# A nanobody against a putative ester cyclase

The surface covered by the nanobody, on a putative ester cyclase from Actinomycetes, consisted of helices and neighboring loops bearing a mixture of charged, polar and hydrophobic side chains.

Target sequence: MYREVTVLSVERAAREVEEILATRAYDRLRDVVTEDFVDHGAPPGASTGADGYVATLRFVGEQLGIAYQVVGVIASGDDAVVHTIARGSYTAPLLGIPATGRPFAVPAMHWYRARGDRLAEHWGVIDQLGMLTQAGALPLT

Starting nanobody: DVQLQASGGGSVQAGGSLRLSCVASQNISKFVAMGWYRQVPGSQRERVALIFGGLIIYAGSVEGRFTISRDNAKNSIYLQMNNLKPEDSAVYYCRAYGYDTYWGQGTQVTVSS

Computed backbone of the complex, before any changes:
Amino acid sequence: MYREVTVLSVERAAREVEEILATRAYDRLRDVVTEDFVDHGAPPGASTGADGYVATLRFVGEQLGIAYQVVGVIASGDDAVVHTIARGSYTAPLLGIPATGRPFAVPAMHWYRARGDRLAEHWGVIDQLGMLTQAGALPLT
Amino acid sequence: DVQLQASGGGSVQAGGSLRLSCVASQNISKFVAMGWYRQVPGSQRERVALIFGGLIIYAGSVEGRFTISRDNAKNSIYLQMNNLKPEDSAVYYCRAYGYDTYWGQGTQVTVSS
């Protein structure tokens, strides 16, 4: 398989995920990810596979109120990294810190690995310290 | 389909305790999150407590008095309610977040002065 074709395929799939999240069309994720999809960022004991990923992203978007705005995408081989701004507010306790109701906007990175024409794996990081700082959850000494 | 059976409600005096149970018809490890909601007649259901992986969230009105827990071996979540107040009187519902979202049948909690 040509590297250029693979890059376009994984980048297109990664951008499709972000479009699905933006439109809250979570059921369409099954068309973009493999049935045995692995989210390496999932909490211990979390559901796996495509259905687990749908459940996780729906919960994050609908119940925790976190939304992502795409800044850019870099792709190489079967891998794509999506750079987003994750936006939300502290309307509920997070990471053991009381809710403040303040908004946050922080960088997040979403690494996807494709298998064929579908995404098979995900690693994600978010600037948690930035979230807590912007929300006023970290007091100055 | 998924069935959630909530139980353990009842009548208690203010200051008393109750323990609610919610048993799922399938392995609860398949749910990304589970929680407890309550409803007073004429009002919307409100979130009382939620487990999402290792993250636990409580409503401010119950924090310090209520404890949610999860037992995967028994396919159950629980709500230990201590120091109950008349304003805690409501129908309590369990909720599970999987591919779809599911509600249990309610269990009545009544706290008298």

All structures were computed rather than measured, so every effect on binding is a prediction. Residues are numbered sequentially along each chain, not by an antibody scheme. Each candidate was made from, and compared with, the working design, initially the starting nanobody.

## 1. K30R and Y97L

Binder K30, in CDR1, hydrogen-bonded through its backbone to target S47, while Y97, in CDR3, lay against target F59 and Q63. The candidate ranked far lower. No reliable binding geometry emerged; losing the aromatic ring was a plausible cause, though K30R could have contributed.

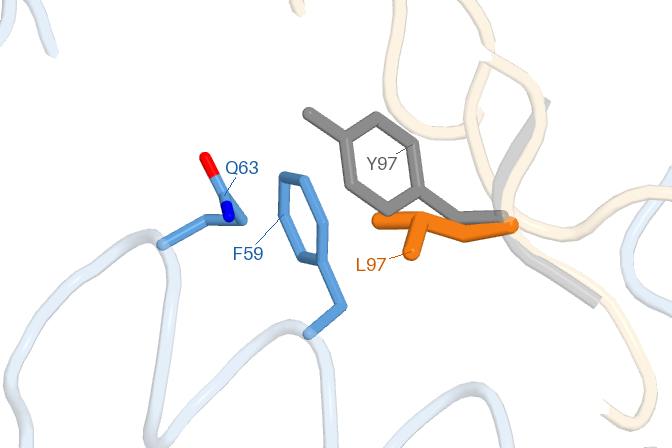
Y97L beside target F59 and Q63, with the old side chain gray, the new one orange and target residues blue. Throughout, dashed lines are the polar contacts of just the one model drawn; the discussion ignores those that don't recur across predictions.

## 2. A33F, L50Y and Y58F

Binder A33 (CDR1) and L50 (CDR2) both met target F59, and Y58 (CDR2) grazed target P93. The modelled interaction became much weaker. The nanobody could not be placed with confidence, perhaps because two added rings crowded target F59.

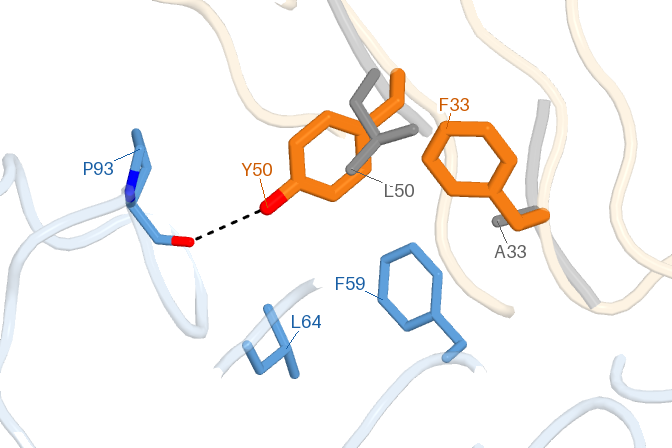
L50Y and A33F with target F59, L64 and P93.

## 3. F52Y and Y97I

In CDR2, F52 rested on target F59 and L64; binder Y97 touched target F59 and Q63. The substitutions were predicted to diminish binding sharply, and the resulting contacts were uncertain. Either a hydroxyl in hydrophobic surroundings or the missing ring at 97 could have been costly.

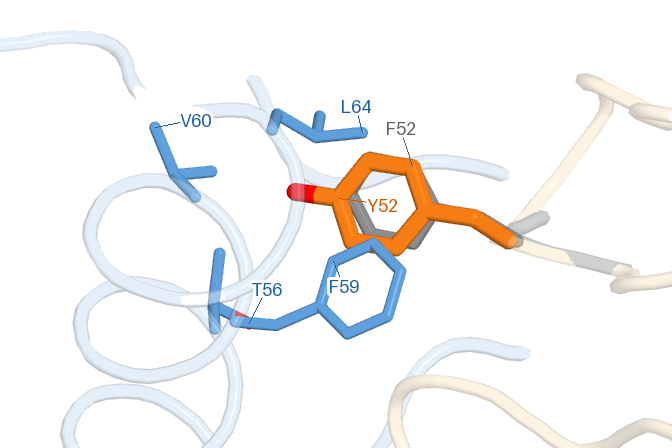
F52Y, overlaid on the earlier design's pose, with target T56, F59, V60 and L64.

## 4. R95Y, Y97V and G98N

Within CDR3, R95 brushed target Q63, Y97 contacted target F59 and Q63, and G98 just reached target A55. This candidate was expected to be a much weaker binder. Without a dependable complex, the effects of removing a charge, a ring and a flexible glycine could not be separated.

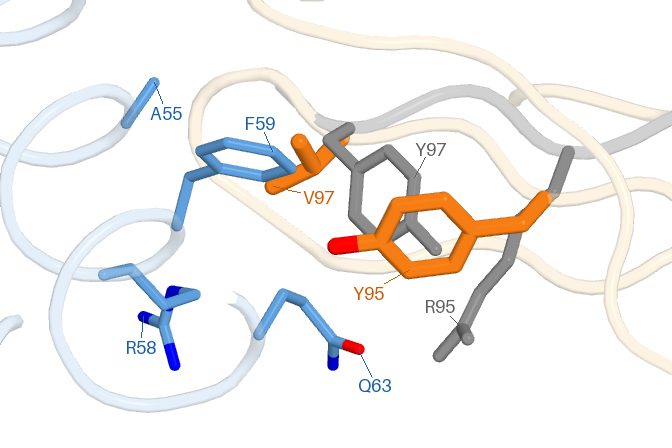
Y97V and R95Y with target A55, R58, F59 and Q63.

## 5. S29A and G98Y

Binder S29, in CDR1, skimmed target G45, A46 and S47, and binder G98 lightly touched target A55. The pair was computed to be unfavorable. Its placement was uncertain, although a bulky tyrosine may have fitted poorly beside the target helix.

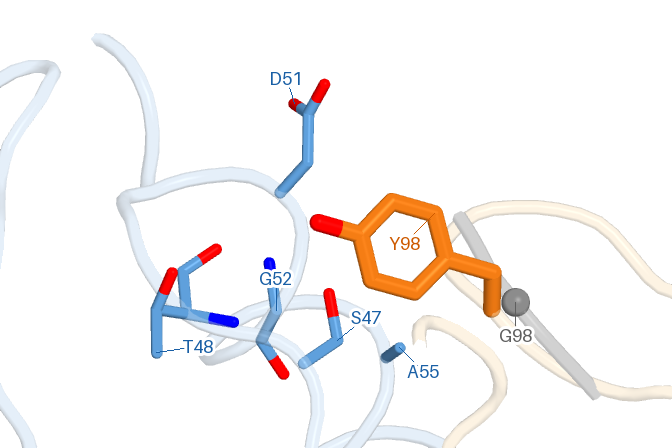
G98Y, overlaid on the earlier design's pose, with target S47, D51, G52 and A55.

## 6. L50M and Y97F

Binder L50 and Y97 shared target F59, with Y97 also reaching target Q63. The modelled interaction grew stronger, and the candidate became the working design. M50 and F97 kept the same partners. Flexible methionine may have fitted more closely, or phenylalanine may have preserved ring packing without a hydroxyl to desolvate.

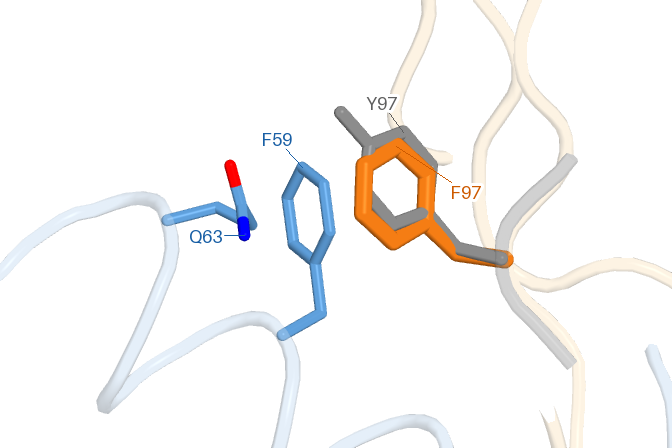
Y97F with target F59 and Q63.

## 7. G54D and Y99M

Binder G54, in CDR2, had no consistent partner, whereas Y99, in CDR3, hydrogen-bonded to target D27 and lay against target R30, D51 and V54. The candidate ranked far lower and yielded no trustworthy pose. Losing the tyrosine's contacts may have loosened CDR3.

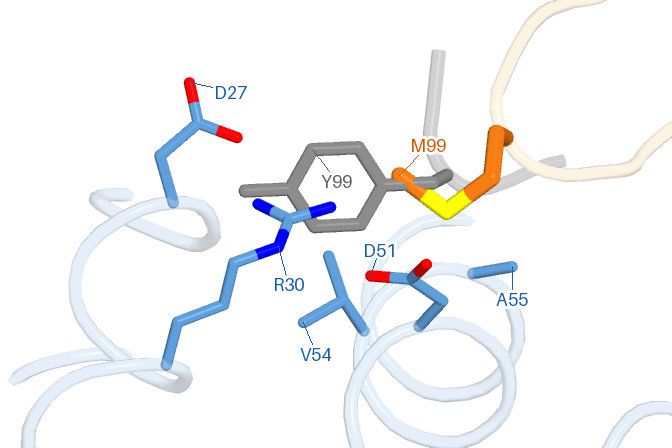
Y99M with target D27, R30, D51 and V54.

## 8. Y99M and T101E

Binder Y99 spanned target D27, R30, D51 and V54, while T101, also in CDR3, made no lasting contact. Binding was predicted to diminish. M99 retained only target D51, and E101 approached target E62, suggesting that reduced packing, charge repulsion or both were responsible.

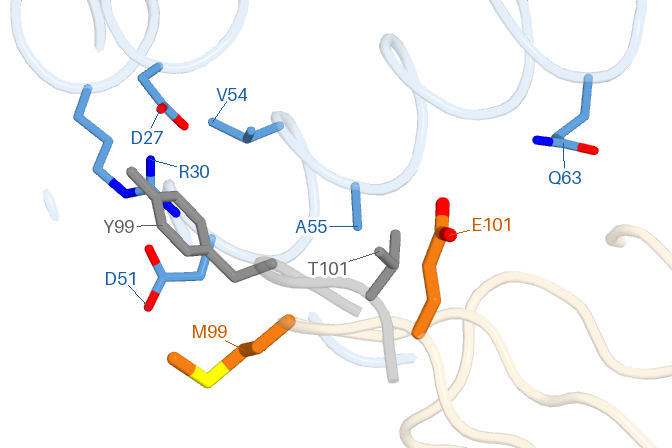
Y99M and T101E with target D27, R30, D51, V54 and Q63.

## 9. G53A, G54D and T101E

In CDR2, G53 grazed target P43; binder G54 and T101 lacked steady partners. The ranking was essentially unchanged, and the working design was kept. A53 met target P43 and A46, and D54 met target P44. Repulsion between binder E101 and target E62 may have offset this added packing.

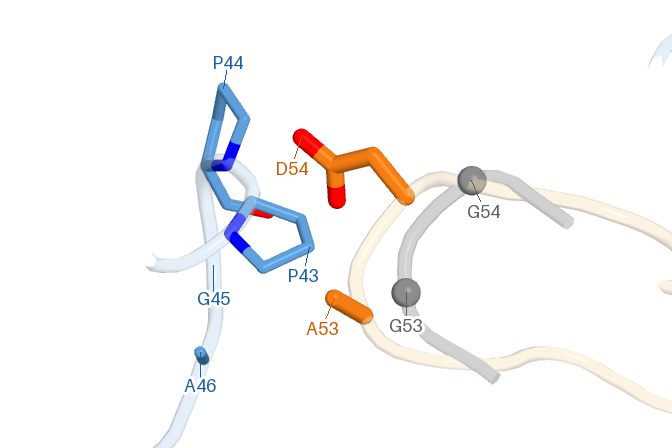
G53A and G54D with target P43, P44, G45 and A46.

## 10. V32N and Y58R

Binder V32, in CDR1, nestled against target A55, T56 and F59, while binder Y58 scarcely reached target P93. The substitutions were computed to be strongly unfavorable, leaving no credible pose. Asparagine may have suited valine's niche poorly, but the new arginine was not tested separately.

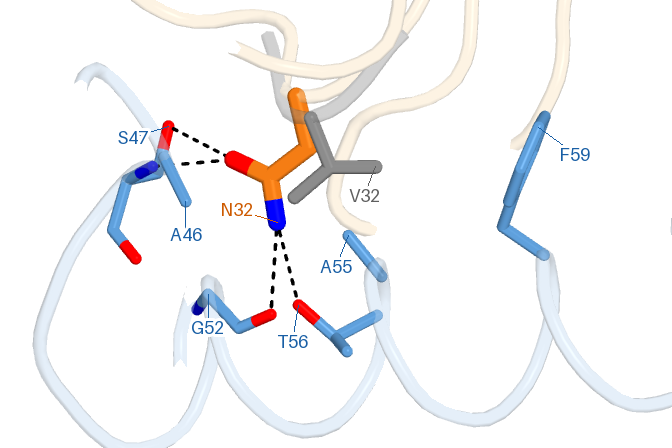
V32N with target S47, A55, T56 and F59.

## 11. V32T and F97E

Binder V32 contacted target A55, T56 and F59, and binder F97 covered target F59 and Q63. A much weaker binder was expected from this pair. The new contacts could not be established, but replacing a ring with a carboxylate beside target F59 probably carried a desolvation cost.

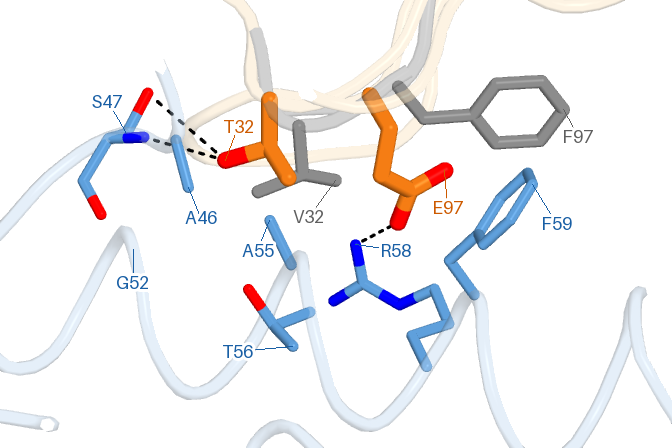
V32T and F97E with target S47, A55, T56, R58 and F59.

## 12. L55V and R95Q

In CDR2, L55 leaned on target L94, while binder R95 brushed target Q63. The candidate ranked lower. Neither replacement held a steady contact, possibly because both were shorter. Target R58 gained packing from binder F97 and a hydrogen bond from the binder's G98 backbone, apparently too little to compensate.

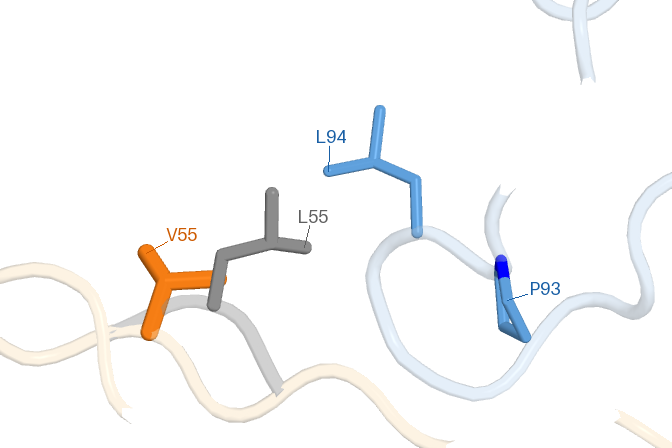
L55V with target P93 and L94.

## 13. V32T, G53A and G54D

Binder V32 lay against target A55, T56 and F59, binder G53 skimmed target P43, and binder G54 had no regular partner. The substitutions were predicted to boost binding, and all three entered the working design.

The pose shifted. T32 touched target A46, A55 and T56 and hydrogen-bonded to the side chain and backbone of target S47. A53 met target P43, G45 and A46, while D54 packed against target P44 and formed a backbone-to-backbone hydrogen bond with it.

Elsewhere, the binder's S29 backbone and framework R47 gained hydrogen bonds to target S47 and Q63, respectively, and binder F52 exchanged target L64 for T56. Binder F97 lost target Q63, and binder Y99 lost its bond to the target D27 side chain. Threonine, shaped like valine but bearing a hydroxyl, plausibly worked with CDR2 to secure the target loop.

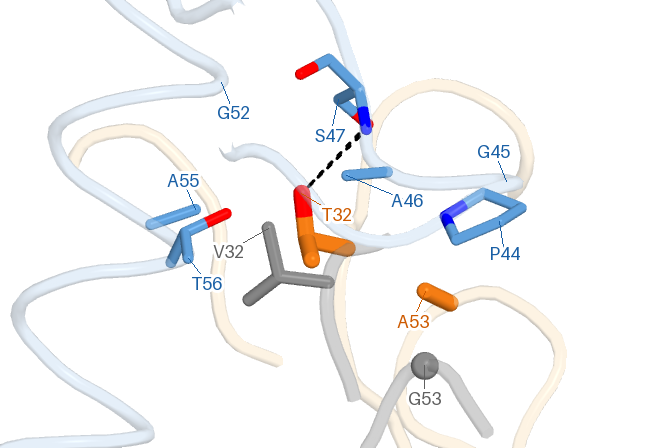
V32T and G53A with target P44, G45, A46, S47, A55 and T56.

## 14. Y99M and T101E

Binder Y99 now contacted target D27, R30, D51 and V54, hydrogen-bonding to the D27 backbone and, through its own backbone, to target R58. Binder T101 grazed that same arginine. The candidate ranked higher and became the working design.

M99 settled among target D27, L29, R30, A50 and V54, its backbone bonding to target D51 and R58. Binder L55 and F97 gained target L95 and A55, respectively. Against this, binder E101 and R95 lay near like charges, target E62 and R58; binder S29 and T32 lost backbone bonds to target S47; and T32 left target T56. Since the same pair had ranked lower in candidate 8, the shifted pose probably gave methionine a better fit.

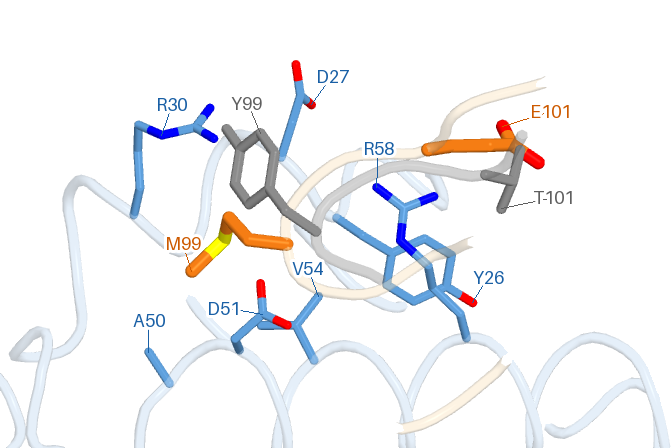
Y99M and T101E with target D27, R30, A50, D51, V54 and R58.

## 15. K30N and F97D

The backbone of binder K30 bonded to target S47, and binder F97 covered target A55, R58 and F59. The modelled interaction weakened. N30 preserved the bond, but D97 kept only target R58, implicating lost aromatic packing. Binder Y37 and M50 gained target Q63 and binder L55 gained target F59, while binder T32, L55 and M99 lost target A55, L95 and L29, respectively.

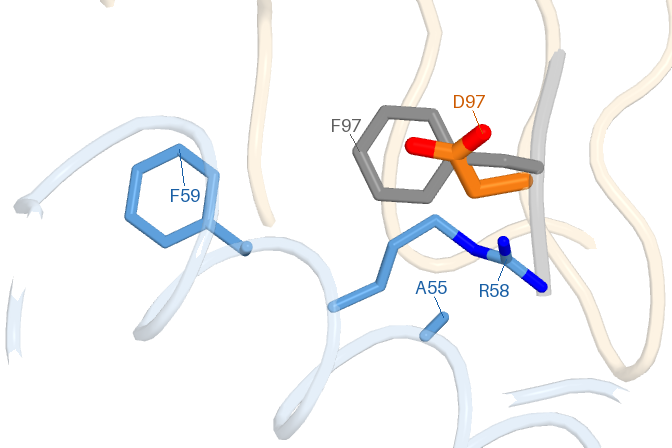
F97D with target A55, R58 and F59.

## 16. L55Y, F97I and M99Y

Binder L55 touched target L95, F97 covered target A55, R58 and F59, and M99 occupied the patch around target L29 and V54. The combination was computed to be strongly unfavorable.

Y55 added target P44, and binder A33 gained target F59. However, I97 kept only target R58, and Y99 lost target L29 and A50 despite bonding to the target D27 backbone. Binder T32 also lost target A55, and binder G98 its bond to target R58. Poorer CDR3 packing was a likely cause.

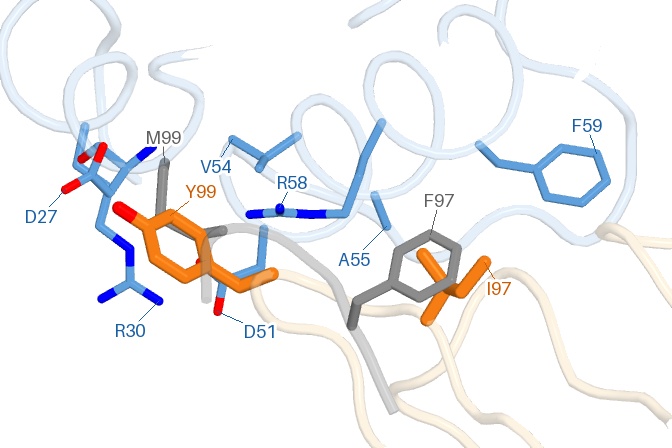
M99Y and F97I with target D27, R30, D51, V54, A55, R58 and F59.

## What the predictions favor

Candidate 14 was the best overall and ranked far higher than the start. It carried V32T, L50M, G53A, G54D, Y97F, Y99M and T101E, and its interface was modelled with confidence.

Final sequence: DVQLQASGGGSVQAGGSLRLSCVASQNISKFTAMGWYRQVPGSQRERVAMIFADLIIYAGSVEGRFTISRDNAKNSIYLQMNNLKPEDSAVYYCRAFGMDEYWGQGTQVTVSS

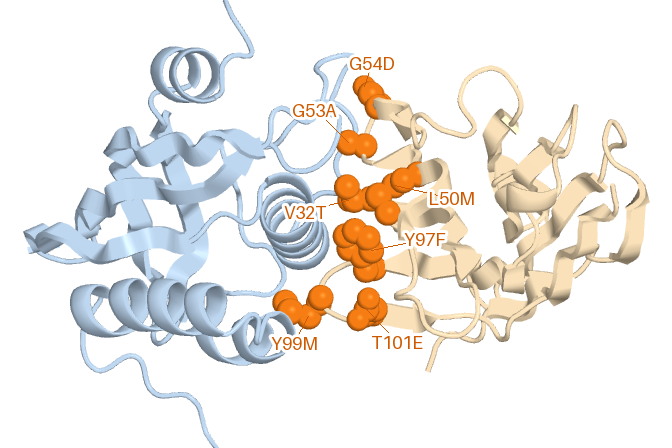
The final complex, with the target pale blue, the binder pale orange and side chains that differ from the start as orange spheres.

The predictions favor a hydrophobic collar around target F59, built from binder M50, F52, I57 and F97, with binder L55 reaching target L95. Every candidate lacking a ring at 97 ranked lower, although each carried other substitutions.

Along the target loop from P43 to S47, they favor compact residues and hydrogen bonds, supplied jointly by binder T32, A53 and D54. With that trio present, flexible methionine at binder position 99 suited the patch around target L29, A50 and V54. Polar contacts completed the interface: binder R95 and D100 formed salt bridges with target E62 and R30, respectively, and binder R47 hydrogen-bonded to target Q63.

The models argue against aliphatic or acidic residues at binder position 97 and, more tentatively, against added bulk at 33, 50 or 98 and a shorter side chain at 55. Binder E101 was carried along beside a like charge, with no evidence that it helped on its own.